User: The target is the ribosomal silencing factor RsfS from Chloroflexota.

Target sequence: MLEHINNTTNNSASDAARLTLDVASEKNATDIILMDMRSVCSFTDYFVVATAESRRQMQALVDDIDDTLRKLGTKPNHIEGTTEGGWILLDYVDFIVHVFSPEERDNYQIERYWRNAPVIFKIQ

Starting antibody Fv, numbered sequentially along each chain: VH: QVQLKESGPGLVAPSQSLSITCTVSGFSLTRYHINWVRQPPGKGLEWLGMISSKGSTTYNSALKSRLSISKDNSKSQVFLKMNSLHTDDTARYYCARLRIFGLDYWGQGTTLTVSS VL: DIQMTQSPASLSASVGETVTITCRASGNIVIMLAWYQQKQGKSPQLLVYYSNRLEDGVPSRFSGSGSGTQYSLKINSLQPEDFGSYYCQHNSPNGATFGGGTKLEIK

The two are predicted to dock like this:
């Protein structure tokens, strides 16, 4: 459960992004990070990035994120990618969730490209 | 069905200002980002700027001092304004919808001619 | 500011040939690259995003590849409808940059 942390930020997006990070951790995803994109990106406020070790785990994580956030009234704008491709993106407009296989996490190097974005949380 | 349509003045004199309107349908401006791109006759594409779903703007650094992008979500309209026009600003002007990693829908474009 | 150098500027080929268009970035763009096709008199259309992902409805004879500073669009077995102009584009947090374009003409 996320603690209330908002005195100066967008409560809805920040809270939903942190919840997504918790869901990923509970589903045993690895290399989970929450990145603050607001100073480096004009199209979204946060990235959540996680690694799923198998296709089955990836699909289960994506389904659980989608289900959990919908119960709180947060619906994705679209979902892109496949487990076979090793990358699924959930676009919530104000934050973006990236779920990668280990191989595609290394290939895309999301953290390196966005290295100027502050990392708010990191879960190994 | 997703559509974008640009409308503008067509012909404008140098040193004056341009206003082009992009009217969108089939999606909400509160959920998608809109980019402006121009193409001079016989030349390539040049990115001008973007307005995000939340209203924040980013501009081509070479043109930033002359550009302003705004929108009206309730009218489904995005506005491009450009001051201090030169003949080099003659081009076809497009608005296009950004999906995270690419401009997936484009308007037909509207031609602006800057001449005395 | 990232510069995109696209080559060749023009290319002549026959139906059935395989062609490759390249795009070089002045710095590492970490596969944040898209390809567009523009037929004469028409608006550009997205072909490839994220370096190698095909947009829905794009024929599988198109493929994108590359990483770092070097990227390519390959068109296998050219069809008559493939002739036109092609542009690469880097998407960045601070904007976007197009390559100079490649005009693909029928031989």
């Amino acid at each position: 459960m996320l603690e209330h942390i908002n005195n100066t930020t967008n409560n809805s997006a920040s809270d939903a992004a942190r919840l997504t990070l918790d869901v990923a951790s509970e589903k045993n995803a690895t290399d989970i990070i929450l990145m603050d994109m607001r100073s480096v990106c004009s199209f979204t406020d946060y990235f959540v990035v996680a690694t799923a070790e198998s296709r089955r785990q990836m699909q289960a994580l994506v389904d659980d994120i989608d289900d959990t956030l919908r119960k709180l009234g947060t619906k994705p704008n679209h979902i892109e990618g496949t487990t076979e491709g090793g990358w699924i993106l959930l676009d919530y407009v104000d934050f973006i969730v990236h779920v990668f296989s280990p191989e595609e996490r290394d290939n895309y190097q999301i953290e390196r490209y966005w290295r100027n974005a502050p990392v708010i949380f990191k879960i190994q | 069905q997703v559509q974008l349509k640009e409308s503008g003045p067509g012909l404008v004199a140098p040193s004056q200002s341009l206003s082009i309107t992009c009217t969108v349908s089939g999606f909400s401006l509160t959920r998608y980002h809109i980019n402006w791109v121009r193409q001079p006759p016989g030349k390539g594409l040049e990115w001008l700027g973007m307005i995000s779903s939340k209203g924040s703007t980013t501009y081509n650094s070479a043109l930033k001092s002359r550009l302003s992008i705004s929108k009206d979500n309730s009218k489904s309209q995005v506005f491009l304004k450009m001051n201090s026009l030169h003949t080099d600003d003659t081009a076809r002007y497009y608005c296009a919808r950004l999906r995270i990693f690419g401009l997936d829908y484009w308007g037909q474009g509207t031609t602006l001619t800057v001449s005395s | 500011d990232i510069q995109m150098t696209q080559s060749p500027a023009s290319l002549s080929a026959s139906v059935g040939e395989t062609v490759t268009i390249t795009c070089r970035a002045s710095g590492n763009i970490v596969i944040m690259l898209a390809w567009y096709q523009q037929k004469q008199g028409k608006s550009p259309q997205l072909l490839v995003y994220y370096s190698n992902r095909l947009e829905d409805g794009v024929p599988s004879r198109f493929s994108g590849s590359g990483s770092g500073t070097q990227y390519s669009l390959k068109i296998n077995s050219l069809q008559p409808e493939d002739f036109g102009s092609y542009y690469c584009q880097h998407n960045s947090p601070n904007g976007a940059t197009f390559g100079g374009g490649t005009k693909l003409e029928i031989k």

Reply: All structures and binding outcomes here are computer predictions, with nothing measured.

User: What does H:Y32→T/L:Y50→I do? H: and L: mark the heavy and light chains, and unprefixed residues are the target's.

Reply: This step is expected to reduce affinity relative to the starting design, which remains the reference. H:Y32 in CDR-H1 rests against N77, and L:Y50 in CDR-L2 against W87 and Y108. The variant has no reliable pose. Smaller, branched side chains may not replace those broad rings, though either mutation could be responsible.

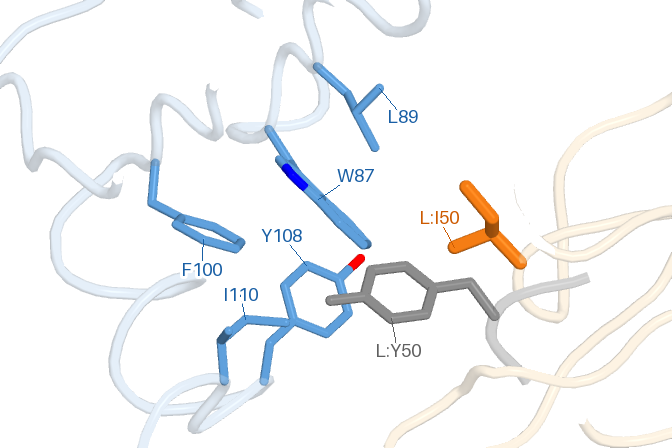
L:Y50→I near W87, L89 and Y108, with the old side chain gray, the new one orange and target residues blue. Dashes in these pictures mark polar contacts in a single prediction; the text goes by what most predictions agree on, which may be fewer bonds.

User: What about H:M50→T/H:S56→L/H:F101→P?

Reply: Affinity is expected to fall sharply, so the reference stands. In CDR-H2, H:M50 lies against S42 while H:S56 only grazes it. In CDR-H3, H:F101 meets W87 and L89. No dependable pose emerges. Proline removes an aromatic ring and constrains the loop, making it a plausible cause, but the effects cannot be separated.

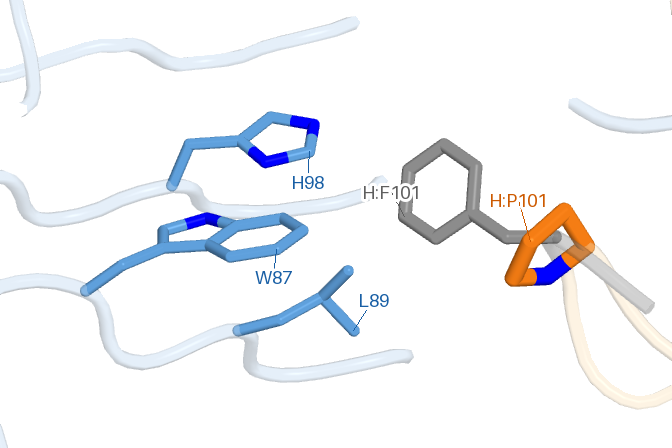
H:F101→P beside W87, L89 and H98.

User: And L:Y50→M alone?

Reply: It is expected to reduce affinity and is dropped. The model cannot place this variant with confidence. Methionine is hydrophobic but lacks tyrosine's flat ring and hydroxyl, which suggests that hydrophobicity alone is not enough against W87 and Y108.

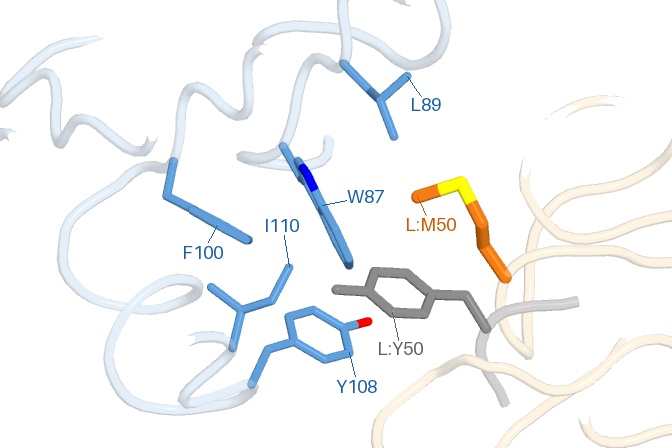
L:Y50→M among W87, L89, F100 and Y108.

User: How does H:I100→E in CDR-H3 fare?

Reply: A large reduction in affinity is expected, and isoleucine stays. It sits against F43, D91 and I96, whereas the glutamate variant has no trustworthy pose. A negative charge is probably costly between hydrophobic side chains and next to the acidic D91.

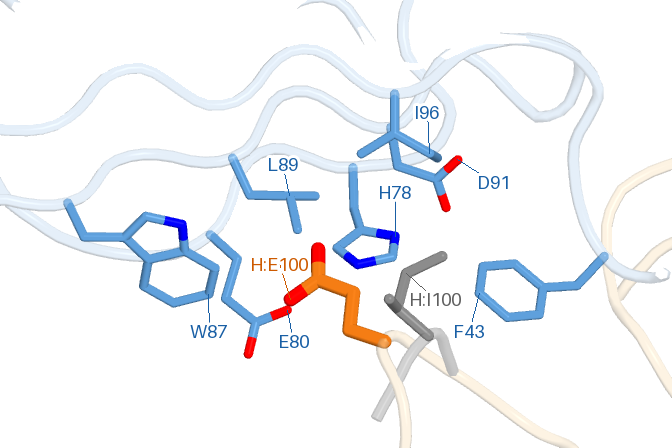
H:I100→E, overlaid on the earlier pose, near F43, L89, D91 and I96.

User: What happens with H:F101→A?

Reply: This is expected to reduce affinity greatly, so the reference holds. Alanine removes the ring that meets W87 and L89, and the pose becomes uncertain. Since this mutation comes alone, lost hydrophobic bulk could also explain the proline variant, without invoking backbone strain.

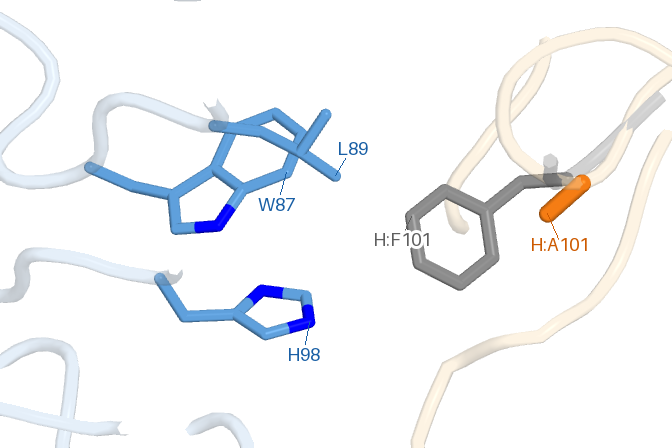
H:F101→A, overlaid on the earlier pose, beside W87, L89 and H98.

User: What does H:L98→F/L:V30→F give?

Reply: The pair is expected to enhance affinity and becomes the reference. H:L98 in CDR-H3 has no consistent target contact, but phenylalanine reaches F43. In CDR-L1, L:F30 keeps valine's contacts with Q109 and Y113 and adds R112. Both rings plausibly cover more target surface, though neither can be credited separately.

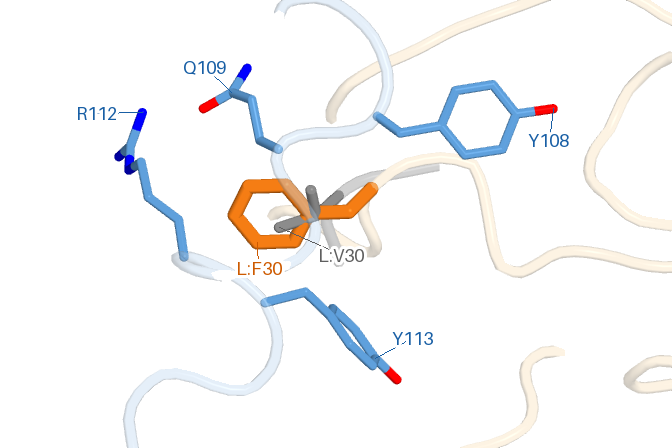
L:V30→F beside Y108, Q109, R112 and Y113.

User: How about H:S53→K in CDR-H2?

Reply: Expected affinity drops steeply, and serine is kept. It only brushes V93, and the lysine variant cannot be reliably positioned. D91 and D94 are nearby, but a long, charged side chain may simply not fit here.

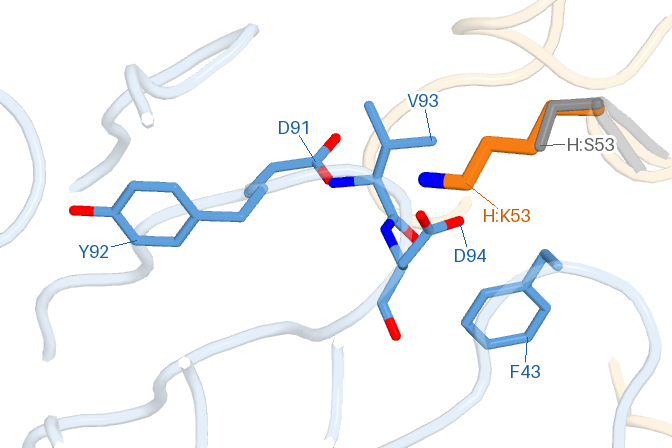
H:S53→K, overlaid on the earlier pose, near F43, D91, V93 and D94.

User: What about the framework mutation L:Y49→F?

Reply: Affinity is expected to stay about the same, so the reference does too. Tyrosine hydrogen-bonds to E80 and lies against it. Phenylalanine loses the bond, keeps the packing and also touches W87. Either the hydroxyl contributes little or the new contact offsets its loss.

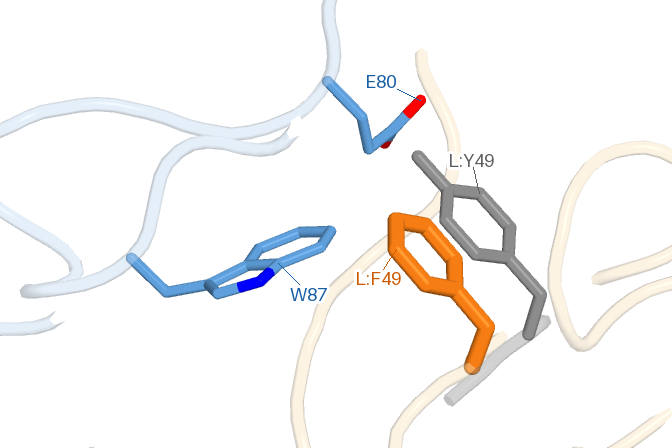
L:Y49→F next to E80 and W87.

User: And H:S52→R in CDR-H2?

Reply: It is expected to enhance affinity greatly, making this the new reference. Serine merely skims S42, whereas arginine lies along F43 and T44 and forms salt bridges with D45 and D94. Its reach and positive charge appear well matched to this acidic patch.

Elsewhere, H:Y32 gains packing and a hydrogen bond with H78. H:K54 loses a salt bridge to D94, H:R31 leaves V93, and L:Y49 stops packing against E80.

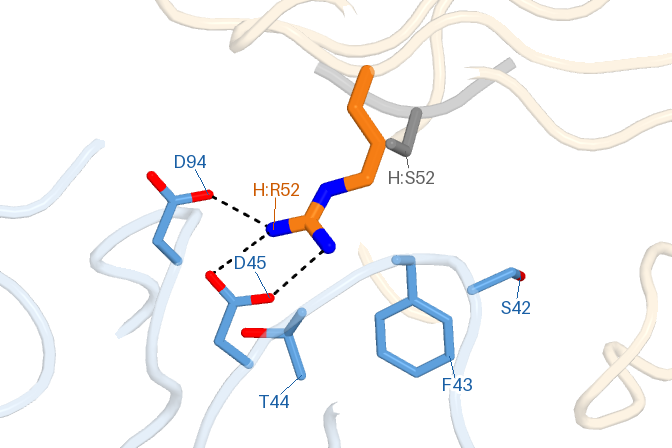
H:S52→R among S42, F43, T44, D45 and D94.

User: What comes of H:S53→A/L:I31→R?

Reply: Little change in affinity is expected, and neither mutation is kept from this step. Alanine still grazes V93 but loses serine's faint contact with D94. In CDR-L1, L:R31 rests on Y108, where isoleucine rests on Y113. That looks like an even trade, and the contrast with lysine suggests that H:53 needs to stay small.

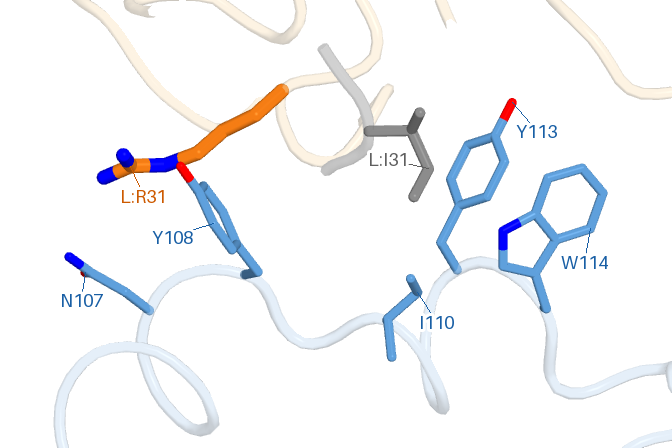
L:I31→R near N107, Y108, Y113 and W114.

User: What does H:Y32→S do?

Reply: The expectation is reduced affinity, so tyrosine remains. It lies against N77 and H78 and hydrogen-bonds to H78, while serine makes no lasting target contact. H:R31 regains V93 and L:Y49 packs against E80 again, apparently without making up the loss. Serine is probably too short, as threonine may be in the first step.

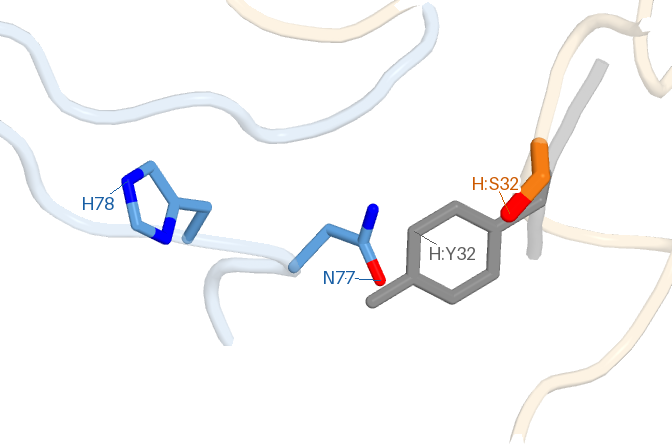
H:Y32→S beside N77 and H78.

User: How does H:I100→V/L:M32→L compare?

Reply: Expected affinity is essentially unchanged, and so is the reference. H:I100 now contacts L89 and D91, and valine keeps both while adding I96. In CDR-L1, L:M32 has no stable contact in this reference, while leucine reaches F43 and W114. The added contacts bring no clear gain, but valine seems to preserve the hydrophobic character that glutamate lacks.

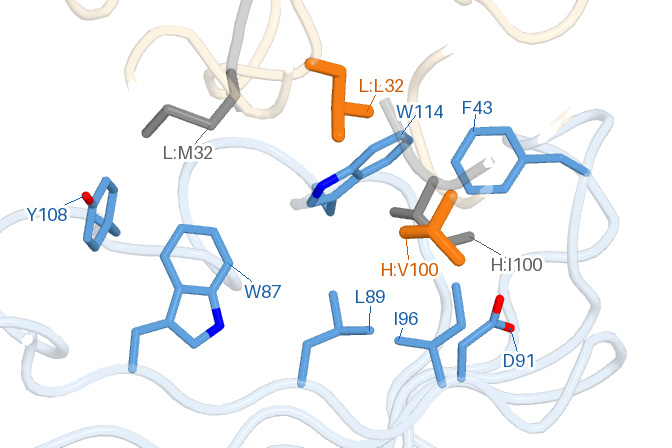
H:I100→V/L:M32→L with F43, L89, D91, I96 and W114.

User: And H:H33→G in CDR-H1?

Reply: That is expected to reduce affinity severely, so histidine stays. It packs against F43 and hydrogen-bonds to that residue's backbone. Glycine has no side chain for either role and may also loosen the loop. No credible pose is found.

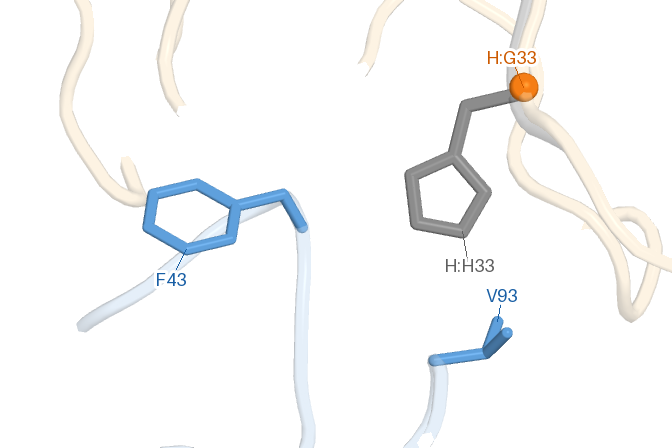
H:H33→G, overlaid on the earlier pose, near F43 and V93.

User: What about L:I31→R/L:Y49→K/L:S92→A?

Reply: Together they are expected to enhance affinity, and the variant becomes the reference. L:R31 exchanges isoleucine's Y113 contact for packing against N107 and Y108 and a hydrogen bond to the N107 backbone. L:K49 forms a salt bridge with E80, which tyrosine by now hardly touches. In CDR-L3, L:A92 brushes Y113 where serine brushes S42.

Meanwhile, H:R99 gains packing against E80, the L:Y50 backbone hydrogen-bonds to Y108, L:R53 bonds to the G85 backbone, and L:P93 leaves V40. Because L:I31→R brings no gain when paired with H:S53→A, the salt bridge is a tempting explanation, but no variant isolates it.

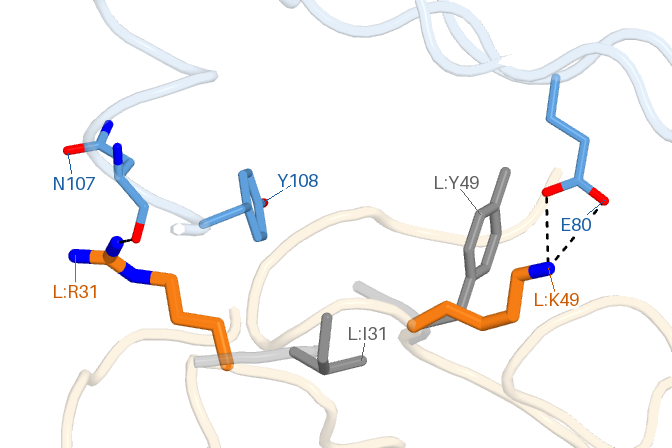
L:I31→R/L:Y49→K with E80, N107 and Y108, showing the old binder overlaid on the new pose.

User: Which design is best overall?

Reply: This latest reference, which carries H:S52→R/H:L98→F/L:V30→F/L:I31→R/L:Y49→K/L:S92→A. It is expected to enhance affinity greatly over the start, and its interface is modelled with confidence.

Final sequence: VH: QVQLKESGPGLVAPSQSLSITCTVSGFSLTRYHINWVRQPPGKGLEWLGMIRSKGSTTYNSALKSRLSISKDNSKSQVFLKMNSLHTDDTARYYCARFRIFGLDYWGQGTTLTVSS VL: DIQMTQSPASLSASVGETVTITCRASGNIFRMLAWYQQKQGKSPQLLVKYSNRLEDGVPSRFSGSGSGTQYSLKINSLQPEDFGSYYCQHNAPNGATFGGGTKLEIK

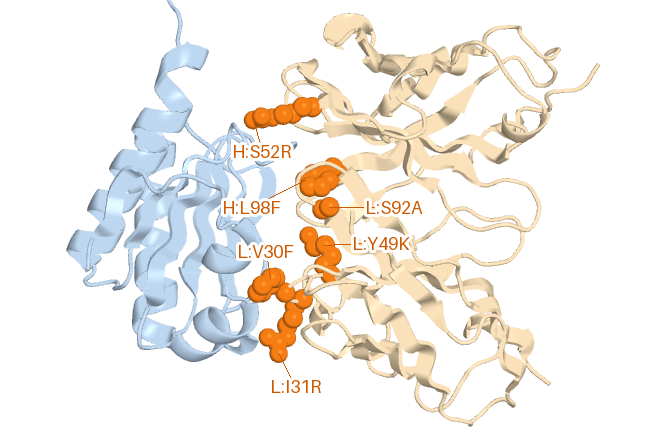
The whole final complex, with the target pale blue, the binder pale orange and the side chains that differ from the start as orange spheres.

User: What does this target want from a binder?

Reply: The predictions favor hydrophobic and aromatic side chains around F43. In the final model, H:H33 and H:F98 both meet it, H:I100 also covers L89 and I96, and H:F101 now contacts F43 and W114 instead of W87 and L89. Rings are also favored at H:32, against N77 and H78, and at L:50, against W87 and Y108. L:F30 covers Q109, R112 and Y113, though its benefit is seen only alongside H:F98.

They also favor positive charges that can reach the target's acidic residues. The clearest case is H:R52 with D45 and D94. H:K54 likewise pairs with D45, H:R99 and L:K49 with E80, and L:R53 with E104, though their separate contributions are untested.

The predictions argue against an acidic residue at H:100, lysine in place of a small residue at H:53, and removing the rings at H:32, H:33, H:101 or L:50.